Scientist: The target is protein translation factor SUI1 homolog from Zea mays.

Target sequence: MSDLDIQIPTAFDPFAEANAGDSGAAAGSKDYVHVRIQQRNGRKSLTTVQGLKKEFSYSKILKDLKKEFCCNGTVVQDPELGQVIQLQGDQRKNVSNFLVQAGIVKKEHIKIHGF

Starting nanobody binder, numbered sequentially along the chain: QVQLQESGGGLVQAGGSLRLSCAASGRSISKAVMGWYRQAPGKEREFVATIDGDGSTNYADSVKGRFTISRDNAKNTVYLQMNSLKPEDTAVYYCAANENPYLSPGATSEKAWQYWGQGTQVTVSS

Predicted complex (target, then binder):
Amino acid sequence: MSDLDIQIPTAFDPFAEANAGDSGAAAGSKDYVHVRIQQRNGRKSLTTVQGLKKEFSYSKILKDLKKEFCCNGTVVQDPELGQVIQLQGDQRKNVSNFLVQAGIVKKEHIKIHGF
Amino acid sequence: QVQLQESGGGLVQAGGSLRLSCAASGRSISKAVMGWYRQAPGKEREFVATIDGDGSTNYADSVKGRFTISRDNAKNTVYLQMNSLKPEDTAVYYCAANENPYLSPGATSEKAWQYWGQGTQVTVSS
Repeated sequence: MSDLDIQIPTAFDPFAEANAGDSGAAAGSKDYVHVRIQQRNGRKSLTTVQGLKKEFSYSKILKDLKKEFCCNGTVVQDPELGQVIQLQGDQRKNVSNFLVQAGIVKKEHIKIHGF
Repeated sequence: QVQLQESGGGLVQAGGSLRLSCAASGRSISKAVMGWYRQAPGKEREFVATIDGDGSTNYADSVKGRFTISRDNAKNTVYLQMNSLKPEDTAVYYCAANENPYLSPGATSEKAWQYWGQGTQVTVSS
């Protein structure tokens, strides 16, 4: 059984969510980890984490995130963005605190969207 | 601070074996990701092997099947068993560490590592 029963269809793209400053998305994306929320009609929210450095084990991070937050999650491959962690629910604060405390991302290099 | 000291290098004939040791001091490396790199004269330093705190390993293709990385957490030491040595294995071998347990054993960039040893020379004669 998959960790997320919800499939992300191509027409429902969590990375297409509008940011307040559309022009800035490309200018810092490689230096920043982006934590986003996707509100879905009739379903729990989906938190995405994009931009973690390649040197980290995404599966090990995801395992501990799921354990710590008691939520479902998966890693998806995106042709442009690389690996993206998806967590069920609004985990933006929880995952951001985790990544900083674990030394995976500096606080100044994480951007939380959708507040 | 973690300090790393390699030992066990030396001169060996082709086809022979050596075991390198990397003793860590300052802090326990039981949860650290550990690695071996090597640098031949006139060449860039290249990845050899990694081992994480869970025992998962990664090897460069050129050493797969011949080299084995291992750890002994009670001795705070990492080993590189080198078998079937070839003259092309001649290099200074360096131990490296990163204390973050989330570093991937597949991380091969030199910039991923927090601490480096001084190196130990391995020379394989024909």

Colleague: All structures and binding changes here come from a model's predictions for each variant, not from measurement.

Scientist: The first variant is P105T, in the binder's CDR3, where Pro105 has no steady contact with the target. What happens?

Colleague: Predicted affinity increases, and this becomes the parent sequence, the one further variants build on. Thr105 makes no lasting contact either, so the benefit may come from freeing the loop's backbone of proline's constraint.

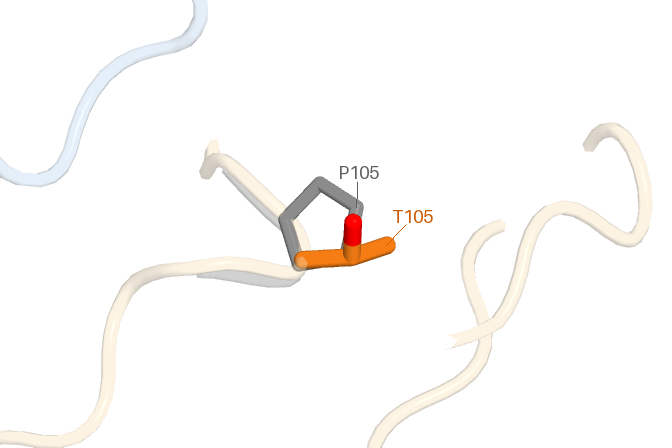
Close-up of P105T, with the old side chain gray and the new one orange; target residues, blue when shown, are too distant to appear. Here and below, any dashes link polar atoms that lie close in one sampled model; a bond that most other predictions lack is treated as absent in the text.

Scientist: What about A32D in CDR1? Ala32 also sits clear of the target.

Colleague: Predicted affinity is about the same, so the parent sequence stays. Asp32 finds no partner, and the binder's Asp52 loses its salt bridge to target Lys60 at no apparent cost.

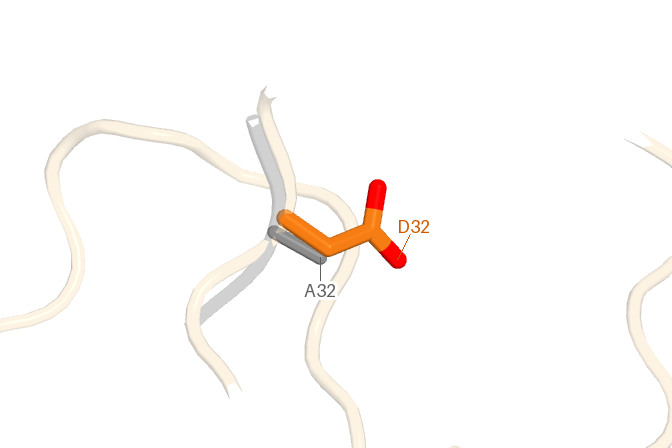
Close-up of A32D, with no target residue near enough to draw.

Scientist: Next is Y102I/L103N/A107L, in CDR3. Tyr102 lies against the target's Lys60, Ile61, Asp64, Phe98, Ala102 and Ile104, hydrogen-bonds to Asp64, and pairs backbones with Ser57. The binder's Leu103 and Ala107 rest on target Glu55.

Colleague: Predicted affinity decreases sharply, and the variant is dropped. The model cannot place the binder with confidence. Isoleucine lacks tyrosine's ring and hydroxyl, a plausible cause, though three mutations share the blame.

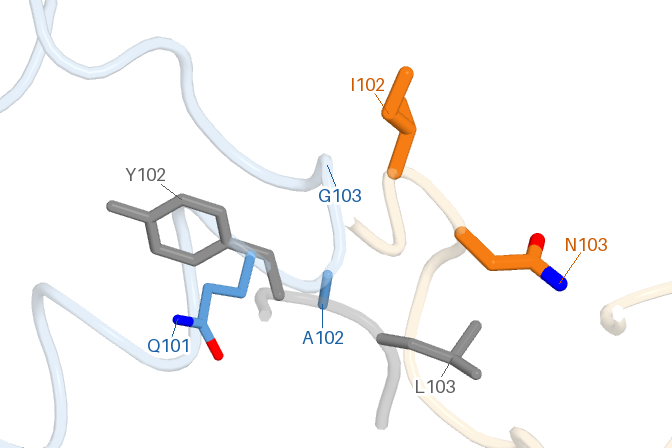
Y102I/L103N near target Gln101, Ala102 and Gly103, with the old binder laid onto the new pose.

Scientist: And G106D/A107S/S109D? Of these CDR3 residues, only Ala107 touches the target, at Glu55.

Colleague: There is little change in predicted affinity, and the parent sequence stands. Ser107 still rests on target Glu55, while neither aspartate engages anything, so the interface is much as before.

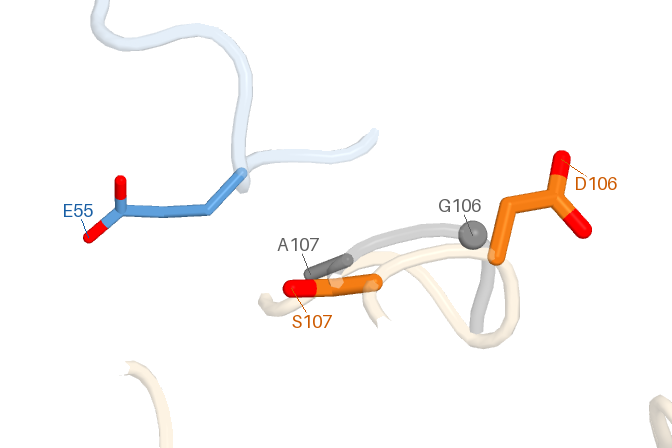
G106D/A107S beside target Glu55.

Scientist: How does A32W/D52N/W113Y fare? Asp52, in CDR2, forms a salt bridge with target Lys60, while Ala32 and CDR3's Trp113 have no regular partner.

Colleague: Predicted affinity holds level, so nothing is kept. None of the new residues holds a contact, but binder Ser109 now meets target Ala20, hydrogen-bonding to its backbone, and binder Lys111 reaches target Asp22. These gains may offset the lost bridge.

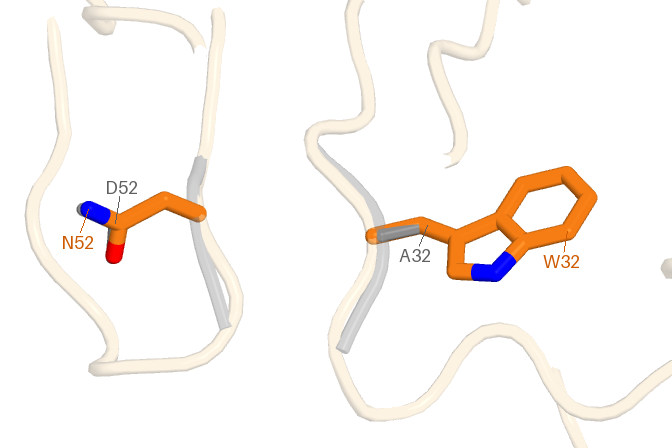
A32W/D52N, with the old binder overlaid on the new pose and no target residue in range.

Scientist: What does A107S do alone, where Ala107 leans on target Glu55?

Colleague: It decreases predicted affinity, and alanine stays. Serine keeps that contact, and binder Asn100 gains one with target Phe56, so the contacts don't explain the decline. Perhaps the hydroxyl gives up water without finding a hydrogen bond in return.

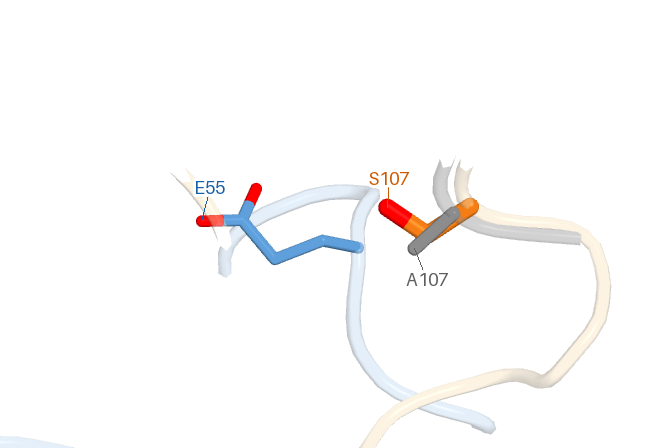
A107S next to target Glu55.

Scientist: Then Y102E/L103K/S104M. Tyr102 occupies the target patch around Ile61 and Phe98, and Leu103 touches target Glu55. Ser104 pairs backbones with that glutamate and lies against target Phe56 and Ser57.

Colleague: A large decrease in predicted affinity rules this variant out, and no reliable pose emerges. A charged glutamate would probably suit the tyrosine's largely hydrophobic site poorly, but its effect can't be separated from those of its neighbours.

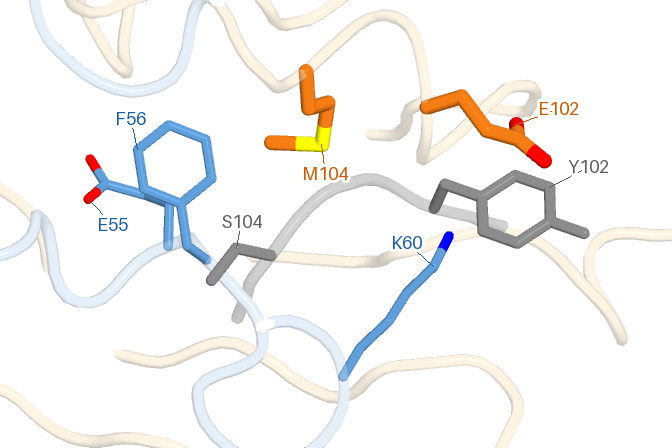
Y102E/S104M with target Glu55, Phe56 and Lys60, the old binder superimposed on the new pose.

Scientist: What about S28T/G55R/A112L? Ser28 in CDR1 and Gly55 in CDR2 lack steady contacts, and Ala112 in CDR3 only grazes target Glu55.

Colleague: Predicted affinity increases, and all three mutations enter the parent sequence. Leu112 settles against target Glu55, whereas Thr28 and Arg55 stay unengaged. Leucine's longer reach is the likeliest explanation, since even glutamate has a nonpolar stretch to lean on, but this variant doesn't isolate it.

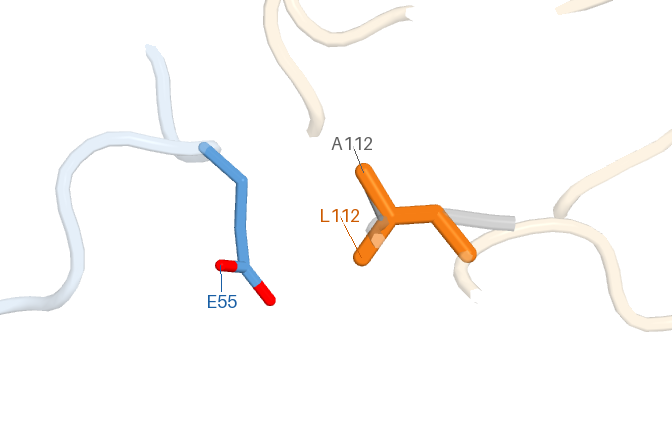
A112L beside target Glu55.

Scientist: Next comes A32G/T105P/L112A. Leu112 has that Glu55 contact, and the binder's Ala32 and Thr105 have none.

Colleague: Here predicted affinity decreases, so the parent sequence is retained. Ala112 hardly reaches the glutamate, and Gly32 and Pro105 make no contact, though binder Asp54 gains a salt bridge to target Lys60. Undoing two previously adopted mutations probably accounts for the loss.

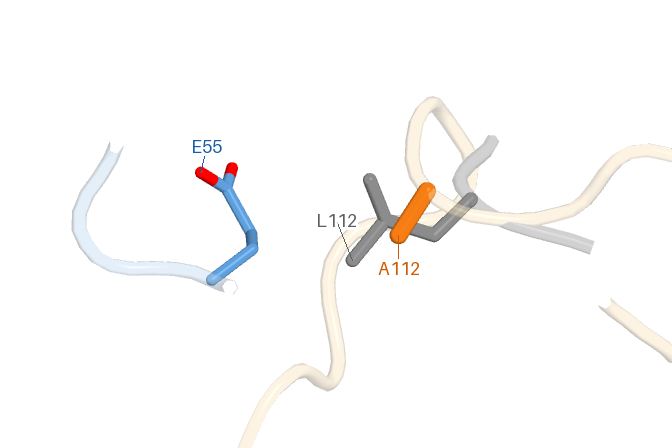
L112A beside target Glu55.

Scientist: And S104T/A107K/L112M? Ser104 shares a backbone hydrogen bond with target Glu55 and touches target Ser57, while Ala107 and Leu112 both press against that glutamate.

Colleague: Predicted affinity decreases greatly, and none is kept. Thr104 preserves the backbone bond and Met112 touches target Glu55 and Phe56, but Lys107 loses contact. Binder Leu103 and Thr108 add contacts with Phe56 and Glu55, respectively. Lysine may be too long for this spot despite its complementary charge, although the other mutations could contribute.

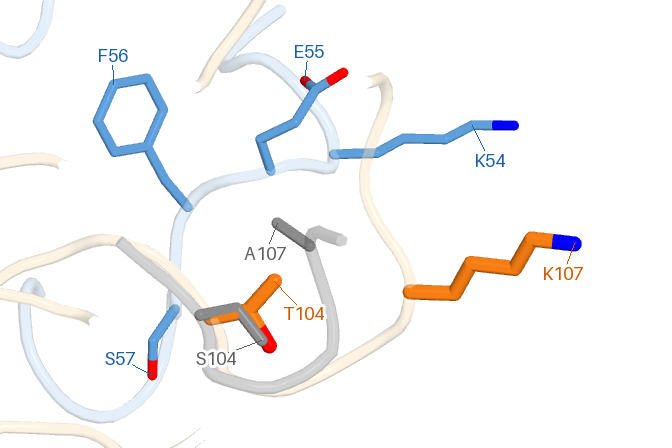
S104T/A107K with target Lys54, Glu55, Phe56 and Ser57.

Scientist: A107S comes up again, now with Leu112 in the parent sequence. Ala107 still rests on target Glu55.

Colleague: This time predicted affinity is essentially unchanged, and the mutation isn't adopted. Ser107 adds a hydrogen bond to the glutamate's backbone, and binder Lys111 touches target Ala20. That bond may repay the hydroxyl's cost, suggesting that serine's effect depends on its surroundings.

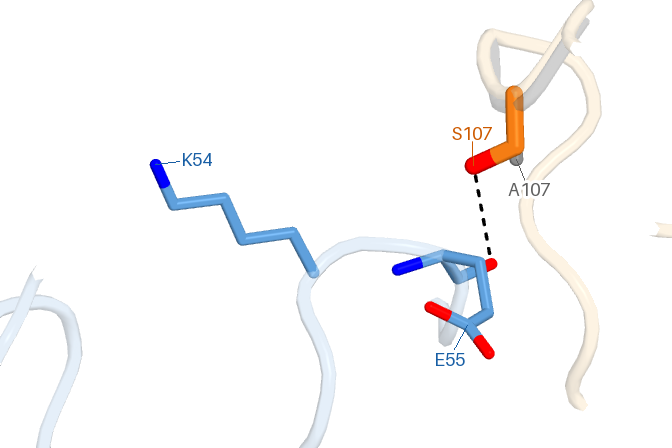
A107S near target Lys54 and Glu55, with the old binder laid onto the new pose.

Scientist: What of A107S/S109E/W113Y? Ala107 has the same contact, and neither Ser109 nor Trp113 steadily meets the target.

Colleague: Predicted affinity increases slightly, making this the parent sequence. Ser107 again bonds to the backbone of target Glu55, and binder Asp54 gains its bridge to target Lys60. Glu109 and Tyr113 have no partners, but since serine alone is neutral, they may help indirectly.

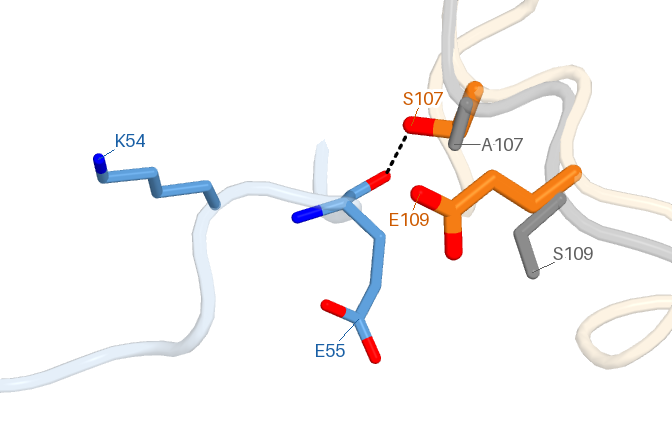
A107S/S109E with target Lys54 and Glu55.

Scientist: Now D52N/K111S/Q114N. Asp52 bridges to target Lys60, while CDR3's Lys111 and Gln114 hold no stable contact.

Colleague: The result is a steep decrease in predicted affinity, so the variant is discarded. Asn52 only brushes Lys60, and Ser111 and Asn114 remain unengaged. Binder Ser107 loses its bond to the backbone of target Glu55 as Ser104 gains one. The missing charge may matter, but D52N is tolerated in the earlier combination, so it isn't a sufficient explanation.

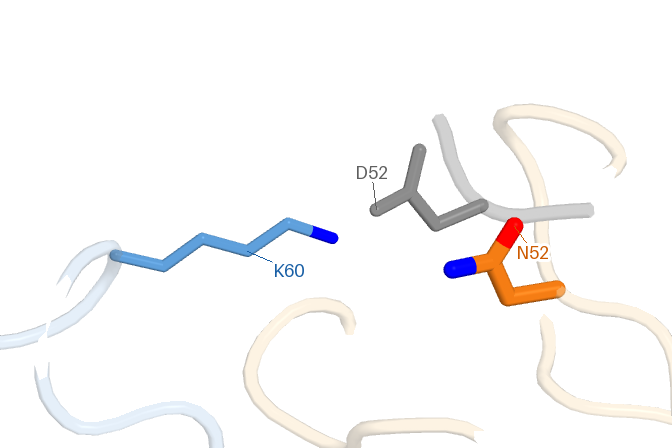
D52N near target Lys60.

Scientist: How about D54Q/Y102T/L103R? Asp54 in CDR2 pairs with target Lys60, Tyr102 fills its patch and bonds to target Asp64, and Leu103 lies on target Glu55.

Colleague: Predicted affinity decreases drastically, leaving the parent sequence in place. The pose is too uncertain to read contacts from. Every variant replacing Tyr102 and Leu103 ends this way, which suggests that the pair anchors the binder, although neither is changed alone.

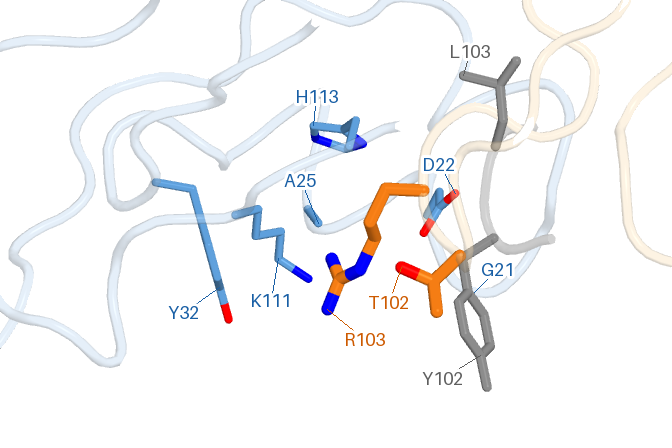
Y102T/L103R with target Gly21, Asp22, Ala25, Tyr32, Lys111 and His113, the old binder overlaid on the new pose.

Scientist: Next is S56D/S107A/K111R. Ser107 touches target Glu55 and bonds to its backbone; Ser56, in CDR2, and Lys111 are free of steady contacts.

Colleague: Predicted affinity barely moves, and nothing carries forward. Ala107 keeps the contact without the bond, Arg111 skims the same glutamate, and Asp56 finds no partner. Small size seems to matter more at position 107 than the hydrogen bond.

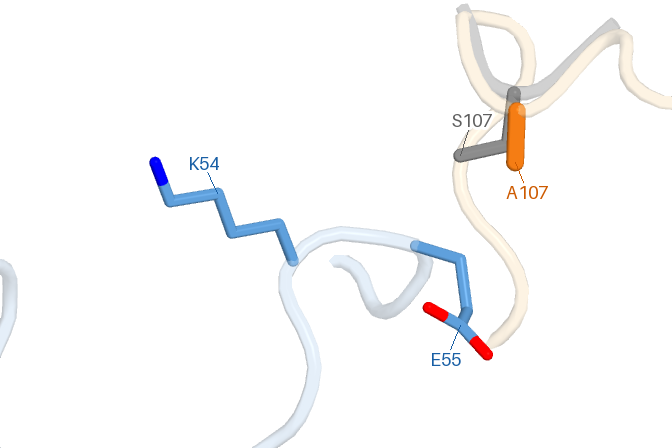
S107A beside target Lys54 and Glu55.

Scientist: What does L112Y do to the leucine's contact with target Glu55?

Colleague: It leaves predicted affinity about where it is, so leucine stays. Tyr112 leans on the same residue, implying that this position accepts either an aliphatic or an aromatic side chain with enough reach.

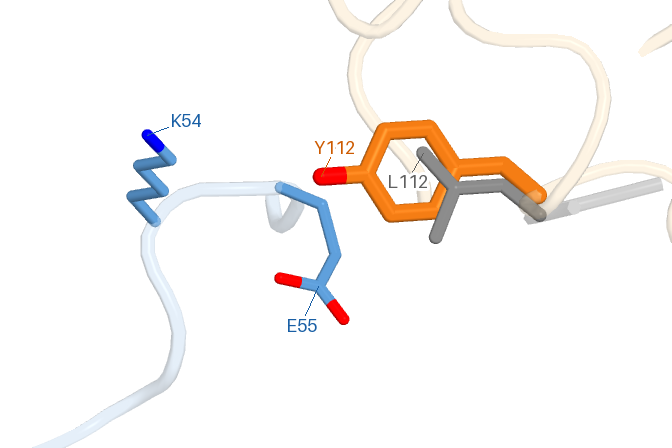
L112Y with target Lys54 and Glu55.

Scientist: And S107N, replacing the serine that sits against target Glu55 and bonds to its backbone?

Colleague: Predicted affinity decreases, and serine is retained. Asn107 touches the glutamate without that bond. Binder Asp54 loses its bridge to target Lys60, while Leu103 gains a backbone bond to that lysine and a contact with target Phe56. Alanine manages without serine's bond, so asparagine's extra bulk is the likelier problem.

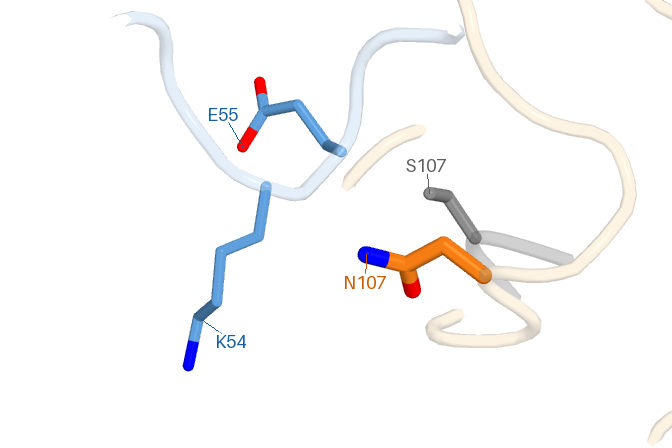
S107N near target Lys54 and Glu55.

Scientist: Then G106D/S107A/L112A. Gly106 has no target partner, while Ser107 and Leu112 both meet target Glu55, the serine with its hydrogen bond.

Colleague: There is a large decrease in predicted affinity, and the variant is set aside. Asp106 is unengaged, Ala107 touches without bonding, and Ala112 scarcely reaches the glutamate. Target Lys60 also loses its bridge to binder Asp54 and its hydrogen bond to Pro101's backbone. L112A is the main suspect, since both variants containing it decline and the other two mutations are tolerated elsewhere.

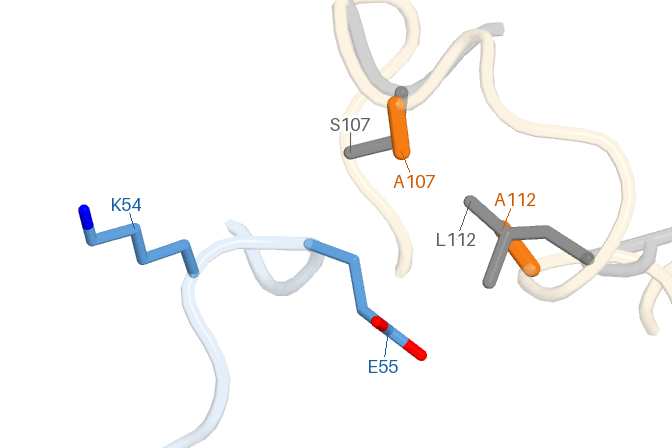
S107A/L112A with target Lys54 and Glu55.

Scientist: What about E110P, at a CDR3 glutamate with no steady target contact?

Colleague: Predicted affinity stays roughly constant, and the parent sequence stands. Pro110 makes no contact. Target Lys60 gains packing from binder Asp52 but loses the same Asp54 and Pro101 bonds, so those losses alone probably don't explain the previous decline.

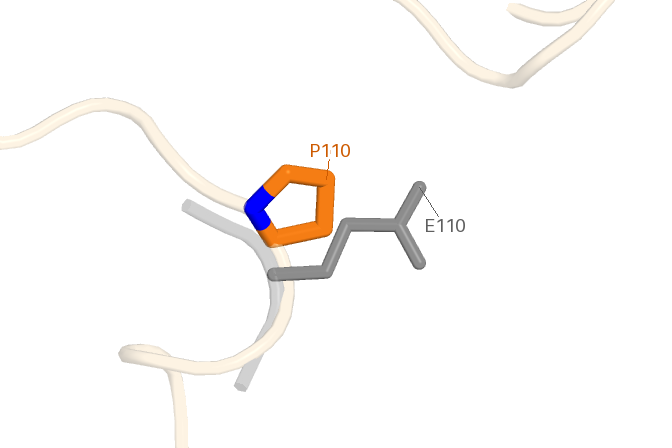
Close-up of E110P, with no target residue close enough to show.

Scientist: Which design is best overall?

Colleague: The one carrying S28T/G55R/P105T/A107S/S109E/A112L/W113Y. Its predicted affinity is far higher than the starting nanobody's, and its interface is modelled with confidence.

Final sequence: QVQLQESGGGLVQAGGSLRLSCAASGRTISKAVMGWYRQAPGKEREFVATIDGDRSTNYADSVKGRFTISRDNAKNTVYLQMNSLKPEDTAVYYCAANENPYLSTGSTEEKLYQYWGQGTQVTVSS

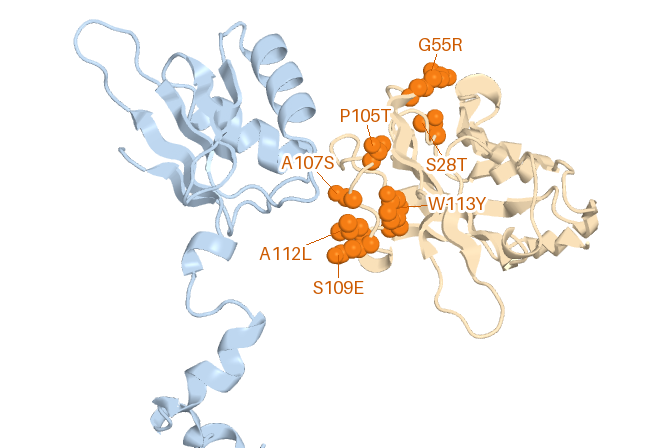
The whole final complex, with the target pale blue, the binder pale orange and side chains that differ from the start as orange spheres.

Scientist: So what does this target want from a binder?

Colleague: The predictions favor an interface led by CDR3 and centred on Tyr102. Its ring suits the target's hydrophobic Ile61, Phe98, Ala102 and Ile104, and its hydroxyl can bond to Asp64. Nearby, binder Asn100 bonds to the backbone of target Ala102 and Gly103, while binder Tyr102 and Ser104 pair backbones with target Ser57 and Glu55.

Around target Glu55, they favor keeping the binder's Leu103 and Ser104, with a small alanine or serine at 107 and a larger leucine or tyrosine at 112. Threonine is preferred to proline at 105, even without a contact. The binder's Asp52 and Asp54 complement target Lys60, although each bridge is sometimes dispensable.

The changes to avoid are replacing Tyr102 and Leu103 together, putting anything bulkier than serine at 107, and shrinking 112 to alanine, bearing in mind that much of this evidence comes from combined mutations.